Shaping a minibinder against a sulfite reductase

Our starting design is a helical minibinder of 78 residues, set against a sulfite reductase from an unclassified Thermopetrobacter, possibly just one domain of that protein.

The target: MPTTIQHIIHPGATSDTPEFPDAPPEWSPAMAVERAKELGIEMTDEIREVIRVLQGAYRDEPEPPLRRLHDALEGRFAKQGGVKHLYAVFGRGPITAGCYLAGLQPPAGAVDQGFGSVA

The starting binder: MSEEEREEVERLFDQGYEEIYYALILISPEASSEELTNITNDFRDNTDEVAKELGISYIEALRRMIRDLRELARALEQ

The two are predicted to dock like this:
């Protein structure tokens, strides 16, 4: 079976190696792509990494608090500018949008359109 | 403060965390993510000071501060 990383770099390669080891049961990478298109978000390798971080946090804790998700993203993306950078990348709240792409229920208090957008 | 009140404070702070953080992005657009995160985490101490100054409960002060930040963020986005 081909490896995931090298096949992501080469167009036309297969992606049957799991890139999302913590994915929920009914989730697929194709679902994330469709949801990103719905939200107007470009599906980049960085967005895929956000999905992996969020799925991992939910694997560790079924209902993680917002602070836990914030800290996980802040740490993982510290060199890119942290969660502030992710607000620019997503164009909206990255926890709500990221959870939507990742097939996760966002924590209480994370709203998809009211937080981080024009009301 | 009762144990139920302490748990409610933690829930309110956690639920408002993203709203506080985002409002601070708009208020201080030049601040780093680390600086904004530190200010957000220190929000409890700020809420305690507001509660003392106004003579209201901590929970009521926290709700007011989150509401005011949300309104400020909306105004800054115009």
């Amino acid at each position: 079976m081909p490896t995931t990383i090298q096949h992501i770099i080469h167009p036309g390669a297969t992606s049957d190696t799991p890139e999302f080891p913590d994915a929920p049961p009914e989730w697929s990478p194709a679902m994330a792509v469709e949801r990103a298109k719905e939200l107007g978000i470009e599906m980049t390798d960085e967005i895929r990494e956000v999905i992996r971080v969020l799925q991992g946090a939910y694997r560790d804790e079924p209902e993680p608090p917002l602070r836990r998700l914030h800290d996980a993203l802040e740490g993982r993306f510290a060199k890119q500018g942290g969660v502030k950078h992710l607000y620019a990348v997503f164009g909206r709240g990255p926890i709500t949008a990221g959870c939507y792409l990742a097939g996760l229920q966002p924590p209480a208090g994370a709203v998809d359109q009211g937080f981080g957008s024009v009301a | 403060m009762s144990e139920e009140e302490r748990e409610e404070v933690e829930r309110l702070f956690d639920q408002g965390y993203e709203e506080i953080y985002y409002a601070l992005i708009l208020i201080s657009p030049e601040a780093s993510s680390e600086e904004l995160t530190n200010i957000t985490n220190d929000f409890r101490d700020n809420t305690d000071e507001v509660a003392k100054e106004l003579g209201i409960s901590y929970i009521e002060a926290l709700r007011r501060m989150i509401r005011d930040l949300r309104e400020l963020a909306r105004a800054l986005e115009q």

The binder's first helix lays Tyr17, Glu18, Tyr21 and Ile25 across a surface formed by the target's Arg67, His70, Val83, Lys84 and Tyr87. The following loop and second helix add hydrogen bonds to the target's Lys84, Glu74 and His70. Every structure and outcome here is a computed prediction, with nothing measured in a laboratory. Changes are always in the binder, and each design is compared with the running best, initially this one.

Which way does binding move with aspartate 14 to phenylalanine, glutamate 30 to asparagine and alanine 31 to leucine? Sharply downward, the prediction says. Asp14 hydrogen-bonds to the backbone of the target's Leu66 and Arg67, whereas a phenyl ring can only lean on Leu66. Positions 30 and 31 lose touch with the target's Lys84, and the binder shifts. Losing polar anchors at both ends is a plausible cause.

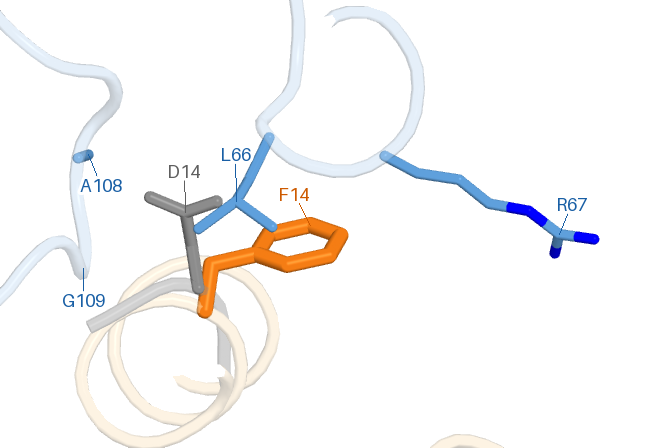
Aspartate 14 to phenylalanine near Leu66 and Arg67, old binder overlaid on the new pose, with the old side chain gray, the new orange and target residues blue. In every panel, a dashed line is a polar contact in that particular model; the text goes by what most predictions agree on, which may be fewer bonds.

How do tyrosine 17 to lysine and glutamate 18 to valine affect the favourability of binding? It is predicted to fall steeply, and the binder cannot be placed reliably. Tyr17 rests on the target's Arg67 and His70, where lysine would bring positive charge close to an arginine. Valine cannot reproduce Glu18's hydrogen bond to the target's Tyr87.

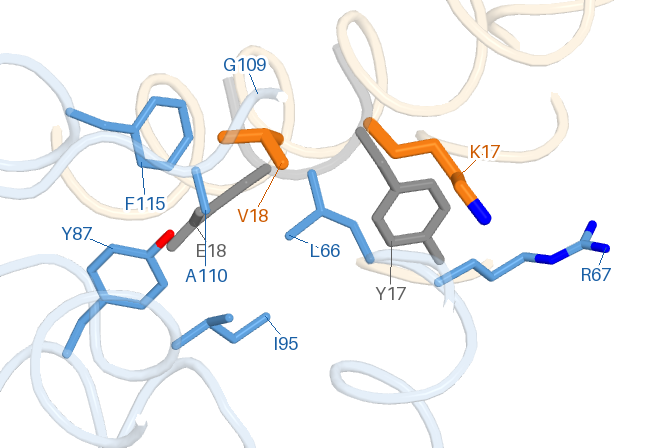
Tyrosine 17 to lysine and glutamate 18 to valine, overlaid on the earlier pose near Arg67, Tyr87 and Ile95.

Do alanine 31 to glutamate and glutamate 34 to leucine affect binding? They seem to: predicted binding weakens greatly, leaving no trustworthy arrangement. The original residues bond through their backbones, to the target's Lys84 and Glu74 respectively. New side chains could in principle keep such bonds, so the contacts leave this unexplained.

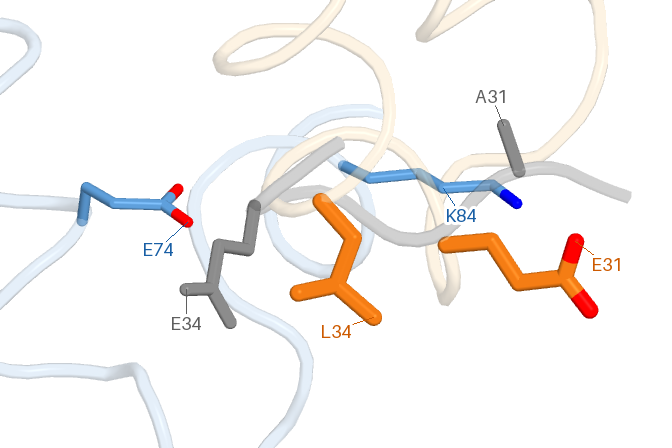
Alanine 31 to glutamate and glutamate 34 to leucine, overlaid on the earlier pose beside Lys84 and Glu74.

Take glutamate 18 to lysine, glutamate 19 to lysine and glutamate 34 to leucine: gain, loss or wash? A large predicted loss, with the docking uncertain. Glu19 has no steady partner, but Glu18 accepts a hydrogen bond from the target's Tyr87, which charged lysine cannot do. The double charge reversal may also hurt.

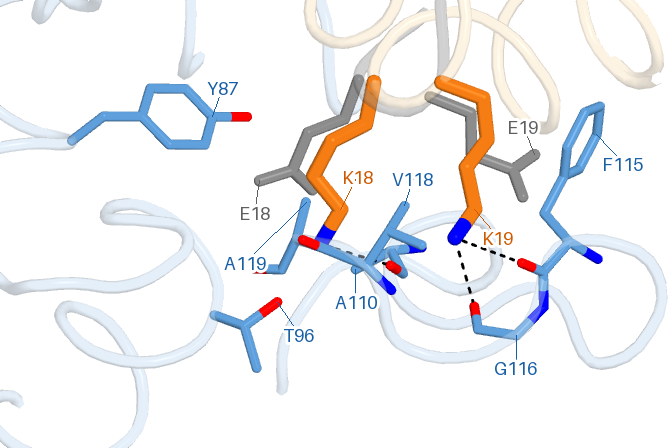
Glutamates 18 and 19 to lysine, near Tyr87, Thr96 and Phe115.

With glutamate 18 to aspartate and leucine 36 to valine, would the binder hold more firmly? No, far less firmly, in the model. The shorter Asp18 still bonds to the target's Tyr87, trading packing on Tyr87 and Ile95 for contact with Leu66 and Val111, including a backbone bond to the latter. Val36 loses a faint touch on the target's Lys84. These contacts hardly account for so large a drop.

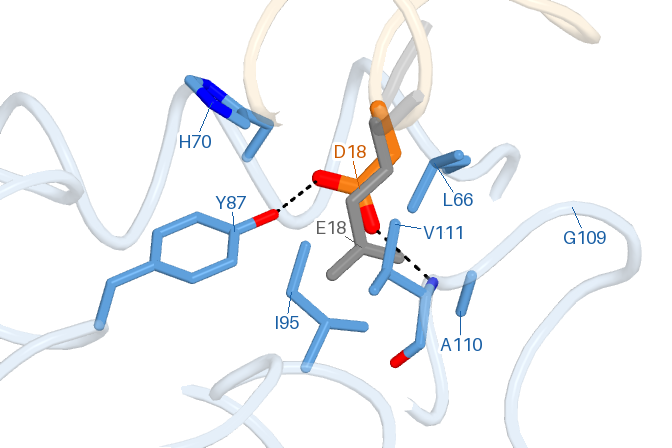
Glutamate 18 to aspartate, among Leu66, Tyr87, Ile95 and Val111.

In which direction do glutamine 15 to glutamate, glutamate 19 to glutamine and aspartate 42 to serine take binding? Upward, by prediction, and this design becomes the running best. Gln15's packing on the target's Ala108 fades to a light touch, and position 42 stays clear of the target. Gln19, however, gains a hydrogen bond to the backbone of the target's Gly109. An amide can donate where a carboxylate cannot, which may suit this loop, though all three changes arrive together.

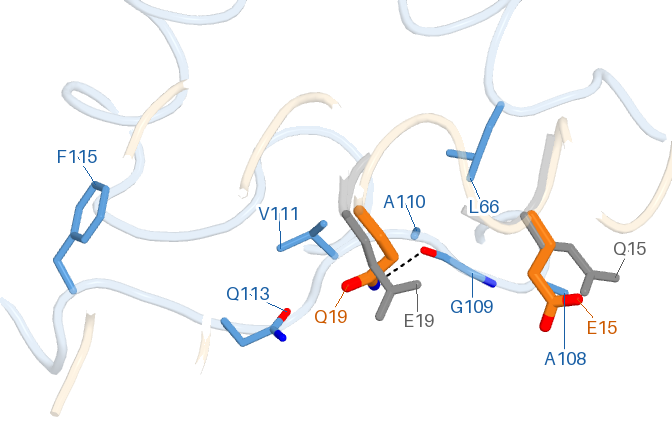
Glutamine 15 to glutamate and glutamate 19 to glutamine, beside Ala108, Gly109 and Val111.

What happens to the favourability of binding with phenylalanine 13 to tyrosine and aspartate 14 to proline? The computed value drops a long way. Phe13 lies against the target's Arg67, but Tyr13 merely grazes Ala110, while position 14 moves from the target's Pro65 to Leu66. The binder slides, breaking its Glu10 salt bridge to Arg67 and its Glu18 bond to Tyr87. Proline, lacking a backbone NH, may be distorting the helix.

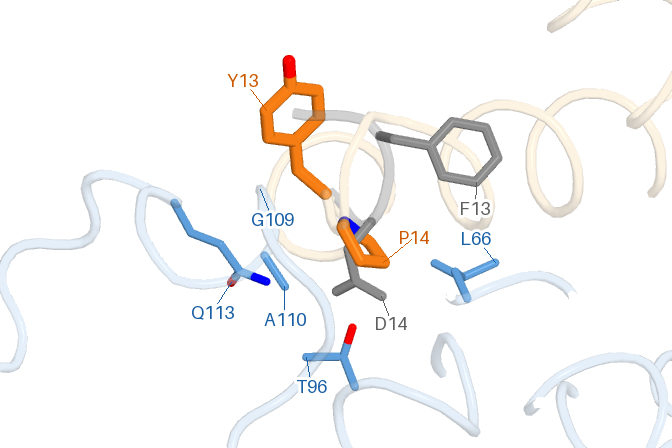
Phenylalanine 13 to tyrosine and aspartate 14 to proline near Leu66 and Ala110, old binder overlaid on the new pose.

Do phenylalanine 13 to glutamate, glutamate 18 to glutamine and tyrosine 21 to phenylalanine make a difference? Apparently so: predicted binding improves, and all three are carried forward. Gln18 keeps a bond to the target's Val111 backbone and switches its other partner from Tyr87 to Thr96. Phe21 gives up the hydroxyl's bond to the target's Lys84 backbone, but packs against His70, Val83, Lys84 and Tyr87. Glu13 only brushes the target's Arg67. Neutral, less polar residues may be easier to bury at 18 and 21, though no change is isolated.

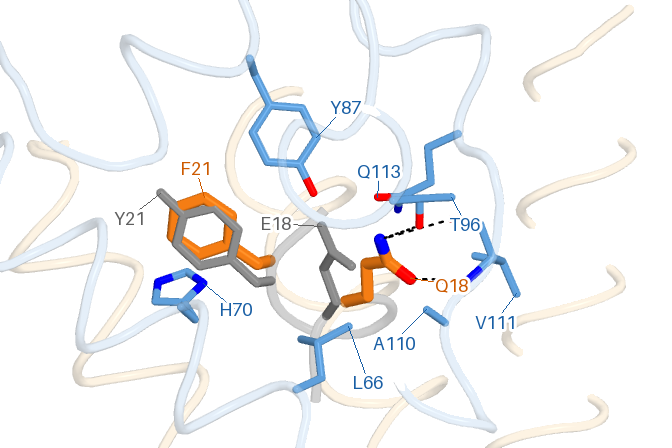
Glutamate 18 to glutamine and tyrosine 21 to phenylalanine, among His70, Tyr87, Thr96 and Val111.

Are aspartate 14 to threonine and arginine 44 to leucine a gain, a loss or a wash? A predicted gain, giving a new running best. Asp14 here bonds to the target's Leu66 backbone and touches Gly109. Thr14 bonds instead to the Ala108 backbone, nestling against Leu66 and the loop from Pro107 to Ala110. Its methyl and hydroxyl plausibly serve packing and bonding at once. Meanwhile Leu44 removes a positive charge beside the target's Arg67, which now forms a salt bridge with the binder's Asp45. Either change could be responsible.

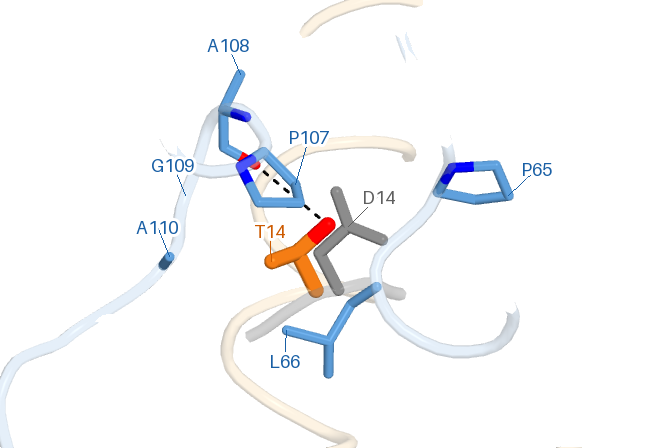
Aspartate 14 to threonine, between Leu66 and the loop from Pro107 to Ala110.

Would glutamine 19 to leucine, phenylalanine 21 to glutamine and leucine 44 to phenylalanine tighten the grip? No, the modelled grip is much looser, with no dependable placement. Leucine cannot make Gln19's current hydrogen bond to the target's Gln113, and glutamine probably fills Phe21's site by Val83 and Tyr87 poorly. Leu44 has little contact to lose.

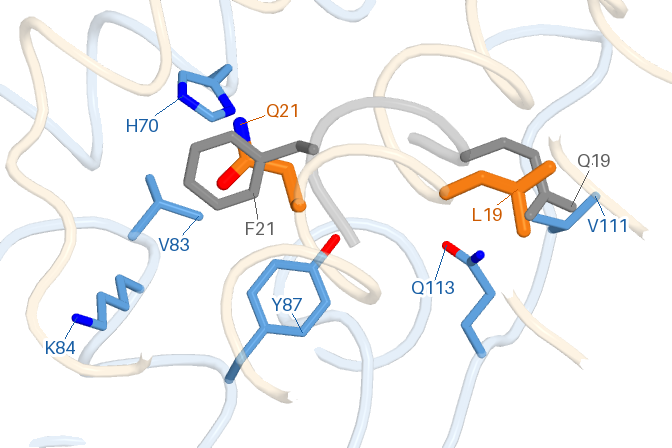
Glutamine 19 to leucine and phenylalanine 21 to glutamine, overlaid on the earlier pose near Val83, Tyr87 and Gln113.

Does binding go up or down with glutamate 10 to lysine and threonine 37 to aspartate? Far down, in the prediction, and the binder's position becomes doubtful. Glu10 scarcely reaches the target's Ala108, but Thr37 both packs against and bonds to His70. Aspartate would put negative charge near the target's Asp71 and Glu74, a likely source of repulsion.

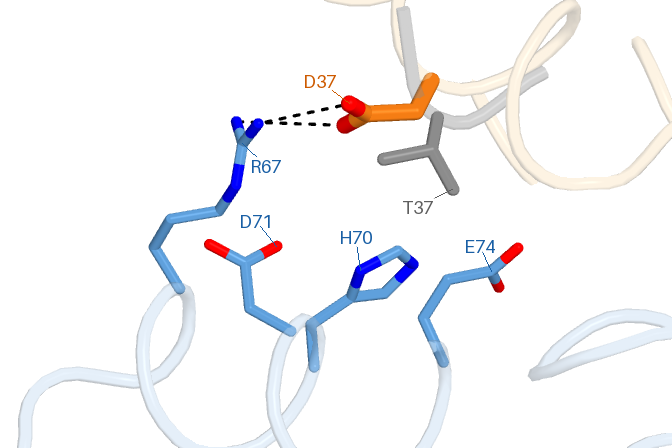
Threonine 37 to aspartate, near His70, Asp71 and Glu74.

How favourable is binding after glutamine 18 to methionine, tyrosine 22 to leucine and glutamate 34 to arginine? Less so, by prediction. Leu22 and Arg34 keep their predecessors' partners. Met18 preserves the packing and gains a backbone bond to the target's Gln113, but loses the bonds to Thr96 and Val111. The binder's Gln19 also lets go of Gln113. Packing alone seems an incomplete substitute for the amide.

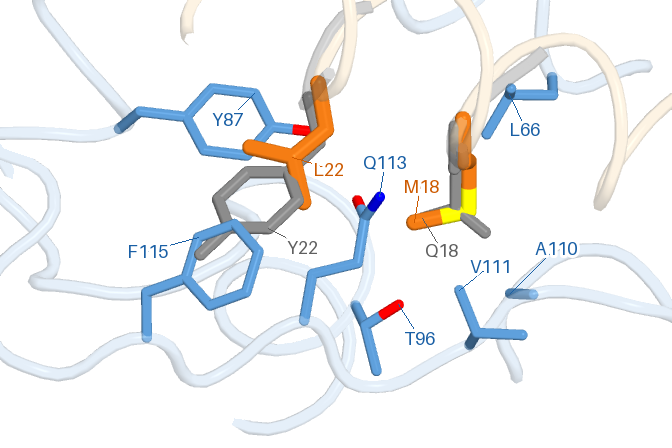
Glutamine 18 to methionine and tyrosine 22 to leucine, near Tyr87, Thr96, Val111 and Gln113.

Is binding altered by tyrosine 17 to lysine, glutamate 34 to arginine and leucine 36 to valine? It appears so: predicted binding weakens severely, and no clear docking emerges. Arg34 has just proved compatible with its backbone bond, and Leu36 only skims the target's Lys84. Suspicion falls on losing the ring that covers the target's Leu66, Arg67 and His70, although Val36 also featured in an earlier large loss.

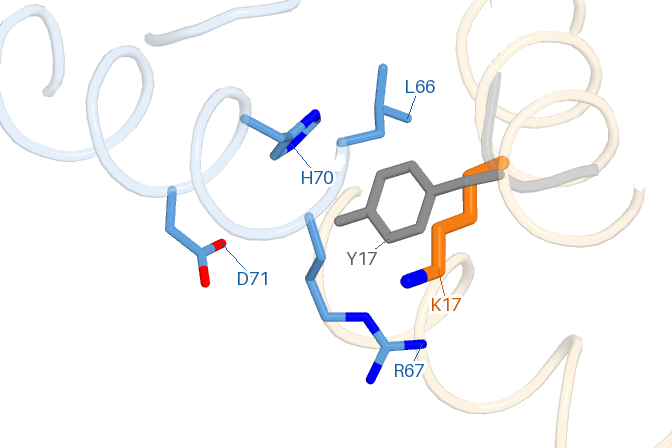
Tyrosine 17 to lysine, overlaid on the earlier pose by Leu66, Arg67 and His70.

Now arginine 11 to alanine, glutamine 18 to alanine and glutamine 19 to methionine: gain, loss or wash? A predicted loss. Ala11 keeps the target's Ala108 but loses Gly109. Ala18 touches the target's Ala119 instead of bonding to Thr96 and Val111, and Met19 swaps the Gln113 bond for a glancing contact with Val118. Again, the amides' hydrogen bonds look useful.

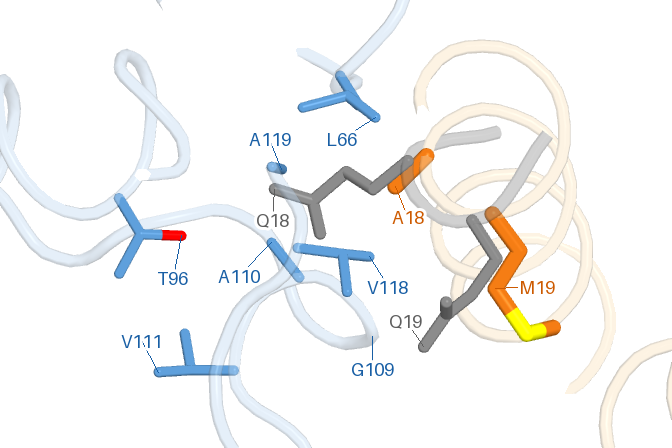
Glutamine 18 to alanine and glutamine 19 to methionine, near Thr96, Val111, Val118 and Ala119.

Had the binder carried isoleucine 25 to phenylalanine, serine 28 to tyrosine and arginine 74 to tyrosine, would it hold more firmly? No, it is expected to hold much less firmly. Ile25 packs on the target's Lys84 and Tyr87, while Phe25 keeps only Lys84. Tyr28 loses a slight contact with Lys84, and Tyr74 gains one with the target's Val118. The binder's Gln19 and Tyr22 both leave Gln113. Perhaps the added bulk unsettles the helix's fit.

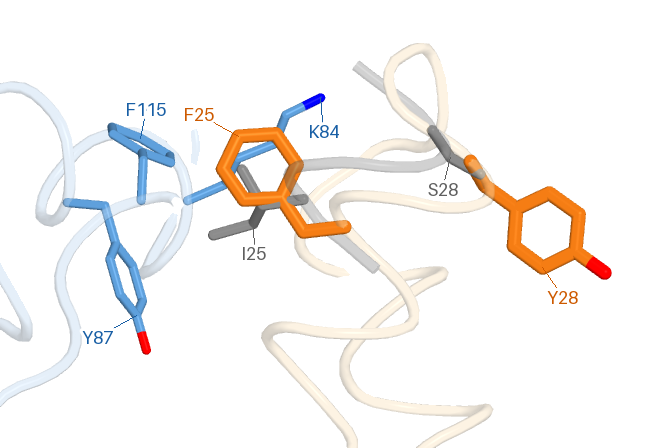
Isoleucine 25 to phenylalanine and serine 28 to tyrosine, near Lys84 and Tyr87.

Where does binding head with glutamate 10 to aspartate, serine 33 to alanine and arginine 70 to leucine? Steeply downward, as modelled, with no convincing bound position. The binder's Glu10 and Arg70 make little or no contact. Ser33, however, bonds to the target's Glu74 and the backbone of Val83 and Lys84, so removing its hydroxyl is the likeliest cause.

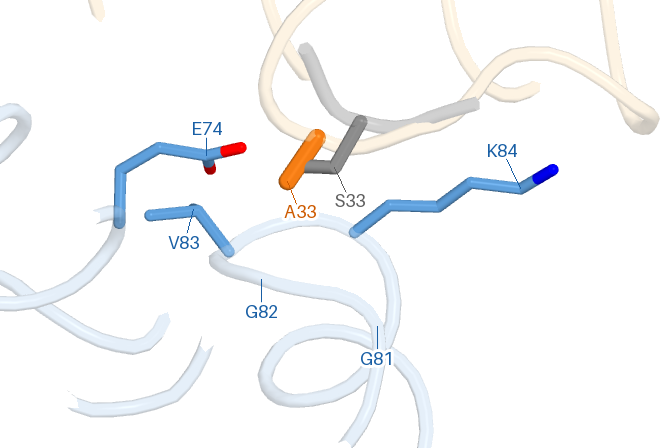
Serine 33 to alanine, overlaid on the earlier pose among Glu74, Gly82, Val83 and Lys84.

How does the favourability of binding respond to proline 29 to alanine and glutamate 77 to isoleucine? It is predicted to go down greatly, leaving the docking unresolved. Glu77 has no steady target contact, while Pro29's backbone bonds to the target's Lys84. Alanine could make that bond too, but proline's rigidity may hold the loop in position.

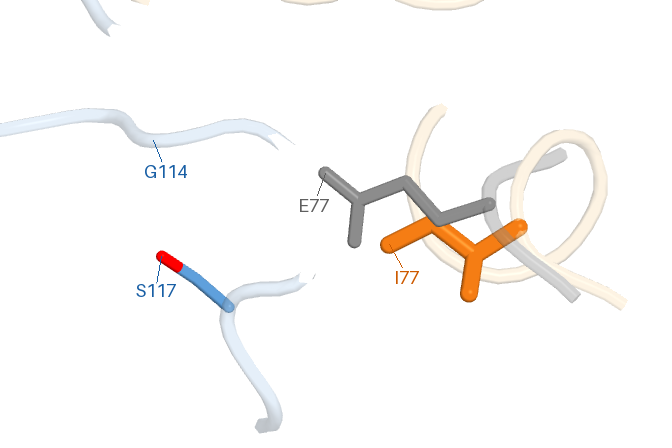
Glutamate 77 to isoleucine, overlaid on the earlier pose near Gly114 and Ser117.

The overall best is therefore the design that introduces Thr14 and Leu44, retaining Glu13, Glu15, Gln18, Gln19, Phe21 and Ser42. It is predicted to bind far better than the start, with a confidently modelled interface.

Its sequence: MSEEEREEVERLETEGYQQIFYALILISPEASSEELTNITNSFLDNTDEVAKELGISYIEALRRMIRDLRELARALEQ

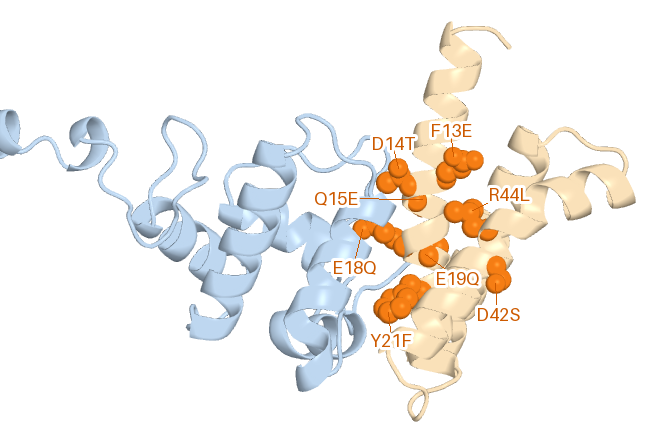
The final complex, target pale blue and binder pale orange, with side chains that differ from the start as orange spheres.

What does this target want? Remembering that the changes come in groups, the predictions favor aromatic rings at binder positions 17 and 21, covering the target's Leu66, Arg67, His70, Val83 and Tyr87, with isoleucine at 25 against Lys84 and Tyr87. They favor threonine at 14 against the target's Ala108 loop, and neutral amides at 18 and 19 to bond with Thr96, Val111 and Gln113.

Further along, they favor keeping the binder's Pro29 and Ala31 loop against the target's Lys84, and small hydroxyl residues at 33 and 37 for Glu74 and His70. Opposite the target's Arg67, they favor a neutral residue at 44 and an acid at 45. They argue against lysine at 17, phenylalanine or proline at 14, aspartate at 37, extra bulk at 25 and 28, and trading the hydrogen bonds at 18, 19 or 33 for nonpolar side chains.